The target is thioredoxin: MKFEQPDDIQLDGLAERLDGLEETWGNALEKNLIEMNLDPNLKHSVIFIDNLETRVFCCEECDHWRRVEIRVYNEIADRKMCEDCDENY

The starting nanobody, numbered sequentially along its chain: QVQLVESGGGLVQAGDSLRLSCAASGLTSSITRMGWFRQAPGREREFVASISWDGFTSYGTDSVKGRFAISRDNAKNTMYLQMNSLKPEDTAVYYCAAPVKLPTGTYDEYWGQGTQVTVSS

Structure prediction before any mutation:
Amino acid sequence: MKFEQPDDIQLDGLAERLDGLEETWGNALEKNLIEMNLDPNLKHSVIFIDNLETRVFCCEECDHWRRVEIRVYNEIADRKMCEDCDENY
Amino acid sequence: QVQLVESGGGLVQAGDSLRLSCAASGLTSSITRMGWFRQAPGREREFVASISWDGFTSYGTDSVKGRFAISRDNAKNTMYLQMNSLKPEDTAVYYCAAPVKLPTGTYDEYWGQGTQVTVSS
């Protein structure tokens, strides 16, 4: 299924809205896509996910949205997490 | 063009494990991410998990975190989904998908045919 993709300005704005939220991946995206007048079904587009994840991610450890620049690999957990969570290992 | 082929589905009991594979072929050098999606009867297709070529993973719902693990083998252009502690609610057709940048500068989504996973109680 193909969707009209957000441009870089819209993706940057969405990332700014998401950064710092404590909300599930699906609920955060649905709410904020609707508020920006974008199709909430974009959360099921692999193109959209790829473009968004160059900017922000939802940390598996703390369930907060963070900028990708603070994402690190943790060898003890064998997965990526934000730097704040990594410090707790 | 890119071709994606899923395999590894089947009928299992609750609590069992399965490993799905998605092999990519064709013009795979433009793929930056691969993902797993699933669709249960009467439900909308939902994002399950994705992995970038540099190893960043995302999971779409809390219900799969800790039970499912996505991985890749870049040499084989293959992505895997390890599904542990399967539940009847995991029953769905599982699809792999990848974005591909076209020569025109736009993106297209390529999808596999799907593989059925059925978990009986």

Every structure and binding outcome described here is computed, and none has been measured.

## Variant 1: F56R

Carrying F56R, the binder is predicted to bind far more weakly than its parent, the starting design. In the parent, Phe56 of CDR2 lies against the target's Arg71 and Lys80, whose long aliphatic stems offer a surface for an aromatic ring. The variant cannot be placed reliably on the target. Arginine probably fails because it removes the ring and brings a positive charge up to two others.

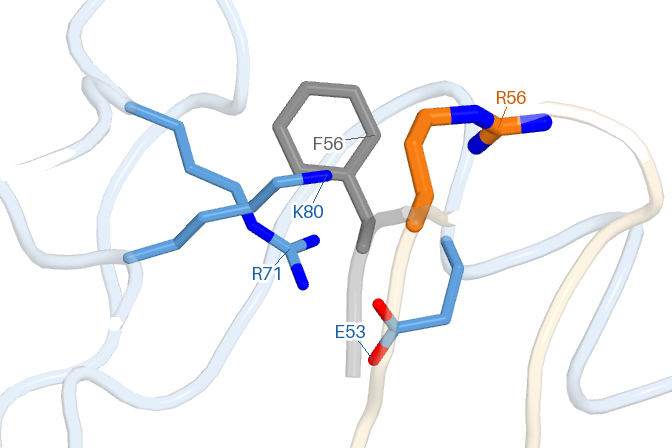
F56R near target Glu53, Arg71 and Lys80, with the old side chain gray, the new one orange and target residues blue. These views use one predicted model apiece and draw its polar contacts as dashes; only those that persist from model to model count as bonds in the text.

## Variant 2: F56W/Y59F

Consider F56W/Y59F, both in CDR2. Relative to the parent, predicted affinity is greatly raised. Trp56 keeps the contacts with target Arg71 and Lys80 and also reaches Phe57, Val72 and Met81, while the binder's Phe59 rests against target Glu60 as the tyrosine did. The broader reach of the indole is the likelier source of the gain, although this pair alone cannot separate the two swaps. The variant becomes the parent.

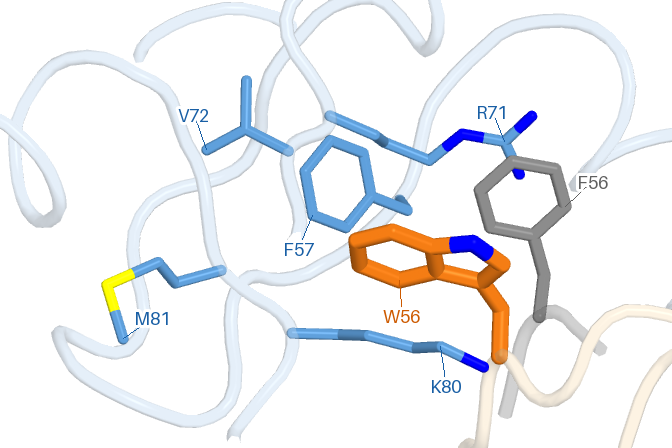
F56W among target Phe57, Arg71, Val72, Lys80 and Met81.

## Variant 3: S58D

Incorporating S58D is expected to reduce affinity. Ser58 of CDR2 touches target Trp25 and hydrogen-bonds to target Glu53. Aspartate gives up both interactions and sets its negative charge beside Glu53, which plausibly costs more than its new salt bridge to target Lys80 repays. Contacts shift nearby as well, and the binder's Trp56 loses touch with target Phe57.

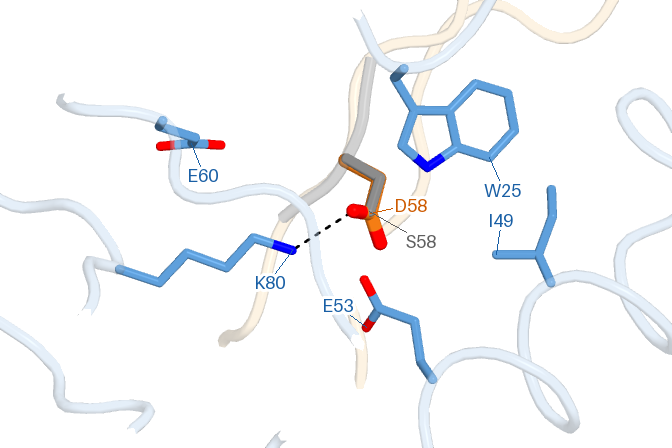
S58D with target Trp25, Ile49, Glu53, Glu60 and Lys80.

## Variant 4: S29F

The S29F variant is predicted to gain affinity for the target. Neither serine nor phenylalanine at this CDR1 position makes a lasting contact with it, and the binder's Thr32 loses a hydrogen bond to target Asp50. The contacts therefore do not explain the improvement. Phe29 is carried forward in the new parent.

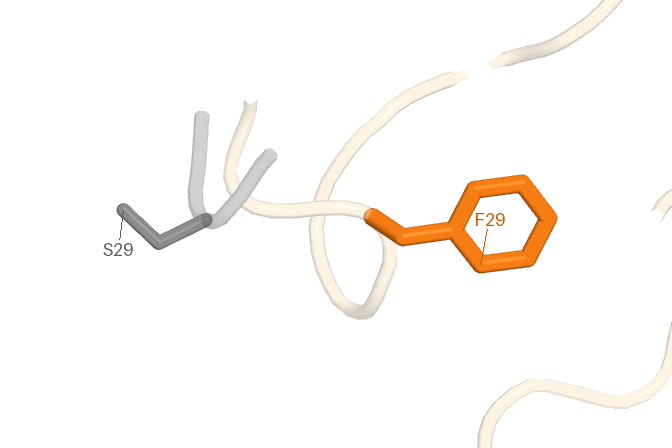
S29F, with the old binder laid onto the new pose and no target residue near enough to draw.

## Variant 5: W56Y

On the modelled evidence, W56Y is a large loss for binding. The binder's Tyr56 still meets target Phe57, Arg71 and Lys80, and adds a hydrogen bond to the backbone of target Cys58, but it no longer reaches Val72. The patch seems to reward the wide nonpolar face of an indole, for which a smaller ring and a polar contact are poor substitutes. Trp56 stays.

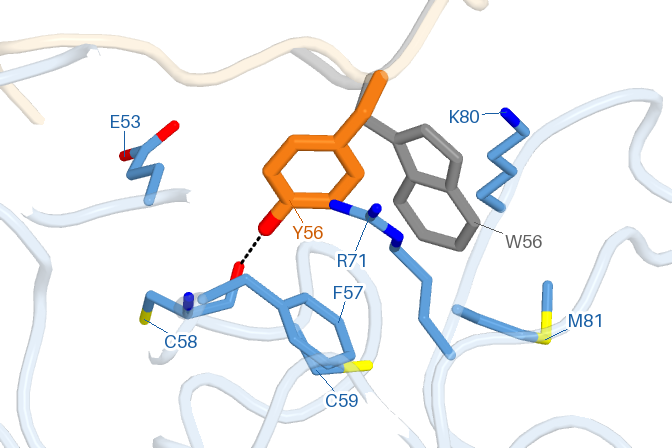
W56Y with target Glu53, Phe57, Cys58, Cys59, Arg71, Lys80 and Met81.

## Variant 6: A98H/D108N

With A98H/D108N in CDR3, the binder is severely impaired in predicted binding relative to the parent. There, Ala98 only grazes target Val46, and Asp108 forms a salt bridge with target Lys2. No dependable pose emerges for the variant. Histidine may crowd a space suited to a methyl group, and asparagine removes a charge, but neither swap can be singled out.

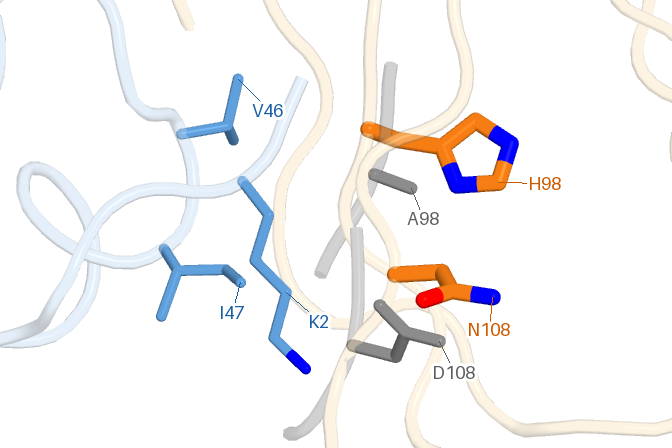
A98H/D108N near target Lys2, Val46 and Ile47.

## Variant 7: S58E

Consider S58E, for which computed affinity is lower than the parent's. The binder's Glu58 lies against target Trp25, Glu53 and Phe57, bonds to the backbone of Cys58 and pairs with Lys80. However, serine's hydrogen bond to Glu53 is gone, as are backbone hydrogen bonds from binder Phe47 to target His44 and from binder Asp54 to target Lys80. Both acids fare worse here, suggesting that a small neutral donor is the better neighbor for Glu53.

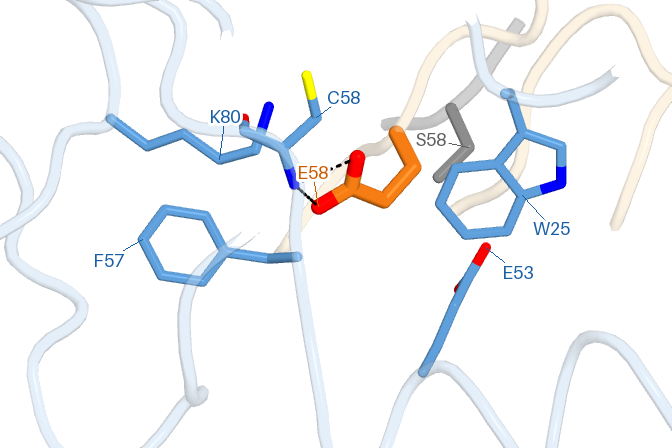
S58E with target Trp25, Glu53, Phe57, Cys58 and Lys80.

## Variant 8: G55Y/E109R

Introducing G55Y/E109R is predicted to reduce affinity sharply. In the parent, Gly55 of CDR2 makes a backbone hydrogen bond to target Lys80. Glu109 of CDR3 hydrogen-bonds to target Ser45 and the Val46 backbone, and leans on Val46 and Ile47. The variant has no trustworthy bound geometry. Tyrosine could strain a turn that needs glycine, and arginine reverses the charge at 109; either might be responsible.

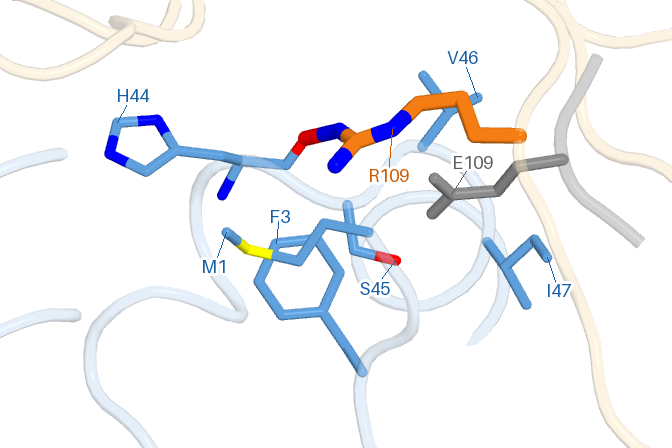
E109R near target Met1, Phe3, His44, Ser45, Val46 and Ile47.

## Variant 9: G35L

The G35L variant is expected to gain affinity. Gly35 of CDR1 scarcely reaches target Val46, whereas leucine settles against both Val46 and Ile49 on a target helix. The binder's Trp111 also comes into contact with Val46. Filling a hydrophobic gap appears to outweigh the losses nearby, which include the hydrogen bond from binder Glu109 to the Val46 backbone. This variant becomes the parent.

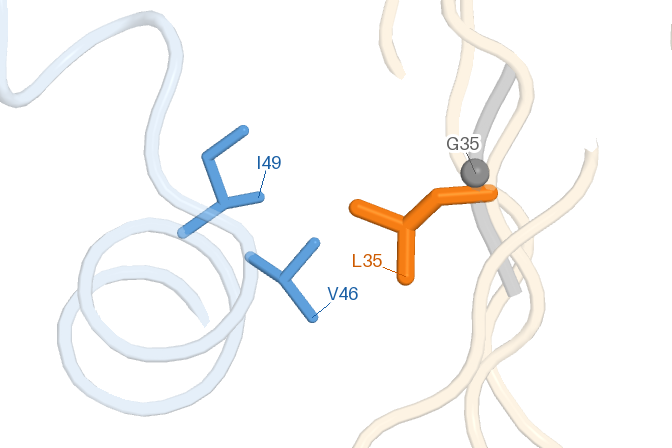
G35L beside target Val46 and Ile49.

## Variant 10: D108Y

As modelled, D108Y makes little difference to binding. In the current parent, Asp108 of CDR3 merely brushes target Ile47, and tyrosine finds no persistent partner. The neighboring Tyr107 gains a hydrogen bond and packing with target Asn51, without evident benefit. Position 108 seems peripheral in this parent, and the swap is not retained.

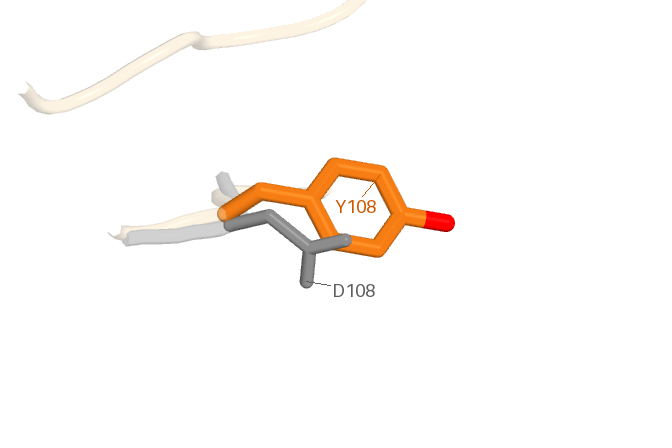
D108Y, with no target residue near enough to draw.

## Variant 11: W56F

Carrying W56F, the binder is predicted to bind less well than the parent. Its Phe56 holds on to target Arg71, Val72 and Lys80 but loses Phe57 and Met81, and a new salt bridge from binder Asp54 to target Arg71 does not make up the difference. Because this reversal changes only position 56, it supports the view that tryptophan contributes to the gain from F56W/Y59F.

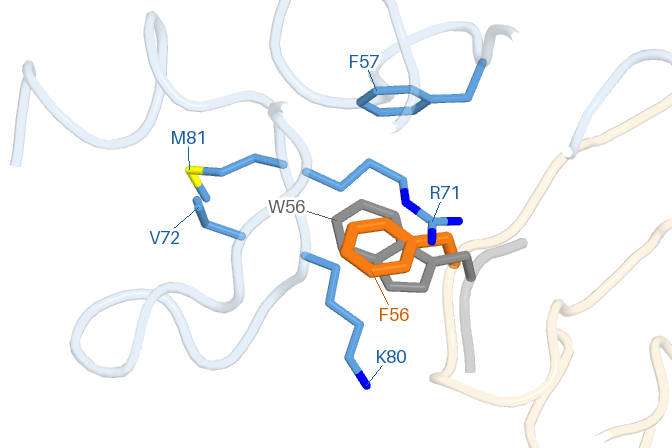
W56F among target Phe57, Arg71, Val72, Lys80 and Met81.

## Variant 12: E109W

Take E109W. Relative to the parent, predicted affinity is greatly lowered. The binder's Glu109 sits against target Val46, and with tryptophan in its place no convincing complex is obtained. A hydrophobic neighbor does not guarantee room for a large ring: the indole may be too bulky, or the lost carboxylate may matter more than its contacts suggest.

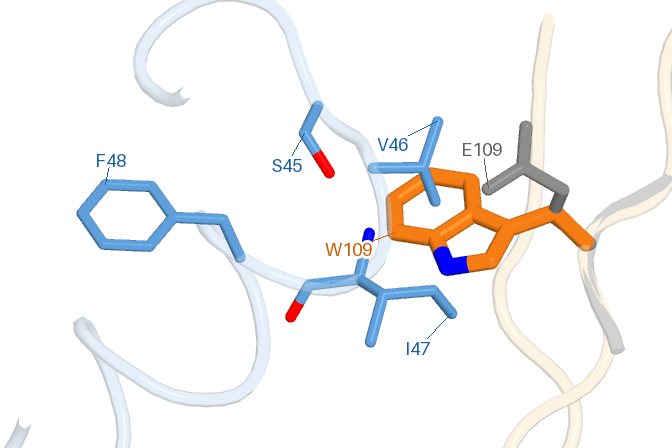
E109W laid onto the parent's pose, near target Ser45, Val46, Ile47 and Phe48.

## Variant 13: R33A

Incorporating R33A is computed to reduce affinity. Arg33 of CDR1 forms salt bridges with target Asp50 and Glu53, which lie about a helical turn apart. Alanine hardly reaches Asp50 and can pair with neither. The binder's Ser50 picks up a hydrogen bond to Glu53, but a neutral hydroxyl is apparently no replacement for a positive charge spanning both acids.

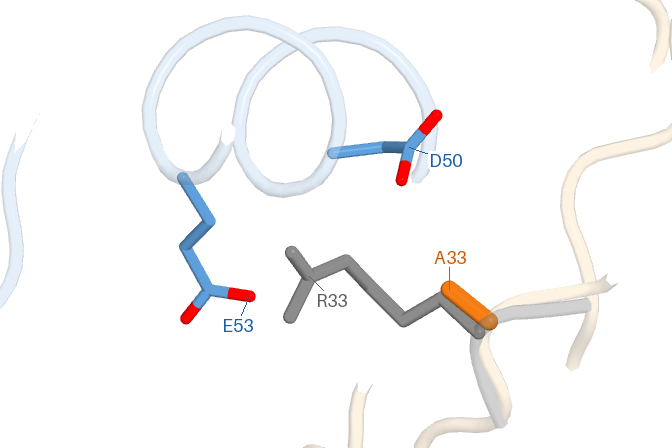
R33A opposite target Asp50 and Glu53.

## Variant 14: L35E/E109Q

The L35E/E109Q variant is predicted to lose much of its affinity. In the parent, Leu35 covers target Val46 and Ile49, and Glu109 also touches Val46. The variant's placement is too uncertain to assign contacts. Burying a carboxylate against these aliphatic side chains is a likely penalty, although the loss of charge at binder position 109 may contribute too.

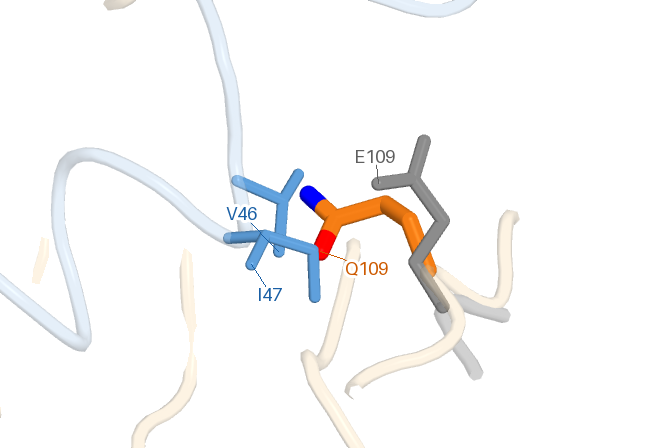
E109Q, with the variant laid onto the parent's pose, near target Val46 and Ile47.

## Variant 15: E109D

Judged by the prediction, E109D is essentially neutral for binding. The binder's Asp109 keeps the contact with target Val46 and adds a salt bridge to target Lys2, while binder Phe59 again meets target Glu60. The position seems to accept an acid of either length, and the added contacts bring no clear advantage. The parent keeps Glu109.

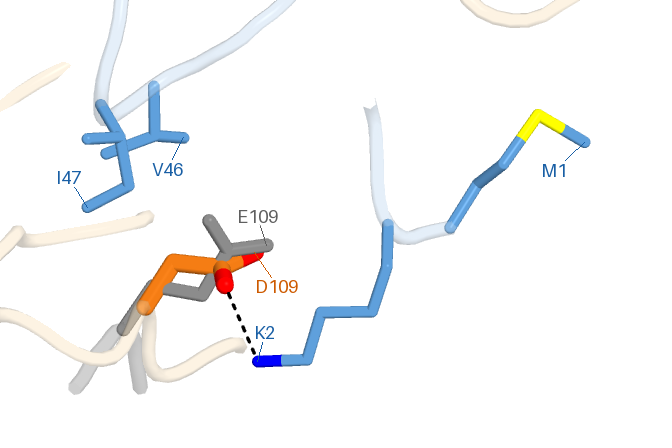
E109D with target Met1, Lys2, Val46 and Ile47.

## Variant 16: D54Y/E109Q

Bearing D54Y/E109Q, the binder is strongly impaired in modelled binding compared with the parent. The parent's Asp54, in CDR2, makes a backbone hydrogen bond to target Lys80, and its Glu109 touches target Val46. The variant yields no reliable pose. Both pairs containing E109Q fare badly, which casts suspicion on the amide, but it is never tested alone, and tyrosine could equally disturb the loop that presents Trp56.

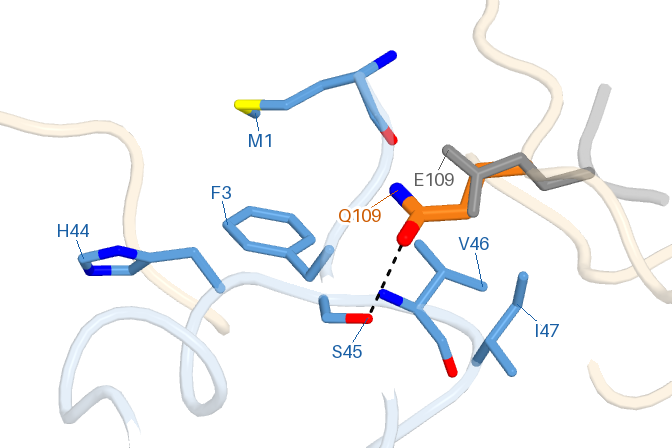
E109Q near target Met1, Phe3, His44, Ser45, Val46 and Ile47.

## The resulting design

The best design is variant 9, which carries S29F/G35L/F56W/Y59F and is predicted to bind far better than the starting nanobody, with a confidently modelled interface.

Its sequence is: QVQLVESGGGLVQAGDSLRLSCAASGLTFSITRMLWFRQAPGREREFVASISWDGWTSFGTDSVKGRFAISRDNAKNTMYLQMNSLKPEDTAVYYCAAPVKLPTGTYDEYWGQGTQVTVSS

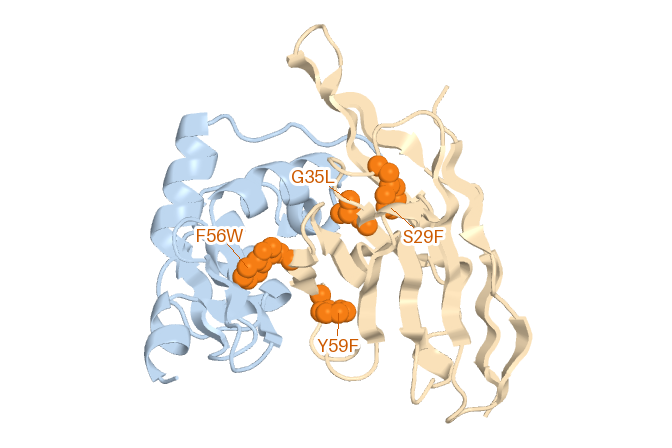
The final complex, with the target pale blue, the binder pale orange and side chains that differ from the start as orange spheres.

The predictions favor a binder that covers two nonpolar surfaces. The target patch of Phe57, Arg71, Val72, Lys80 and Met81 is served better by tryptophan at binder position 56 than by phenylalanine, tyrosine or arginine. Target Val46 and Ile49 favor leucine over glycine at binder position 35, with the binder's Phe37, Phe47, Pro99 and Trp111 completing the cover.

The target's acidic pair, Asp50 and Glu53, favors arginine at binder position 33, and Glu53 is well matched by the small, neutral Ser58. Binder position 109 does best with glutamate or aspartate. Phenylalanine is preferred to serine at binder position 29 for reasons the contacts do not reveal, and position 108 tolerates tyrosine.

The predictions argue against a smaller ring or a positive charge at 56, an acid at 58, truncation at 33 and a bulky ring at 109. They also counsel caution over an acid at 35, loss of the acid at 109, and larger residues at 54, 55 and 98, although that evidence comes mostly from paired swaps.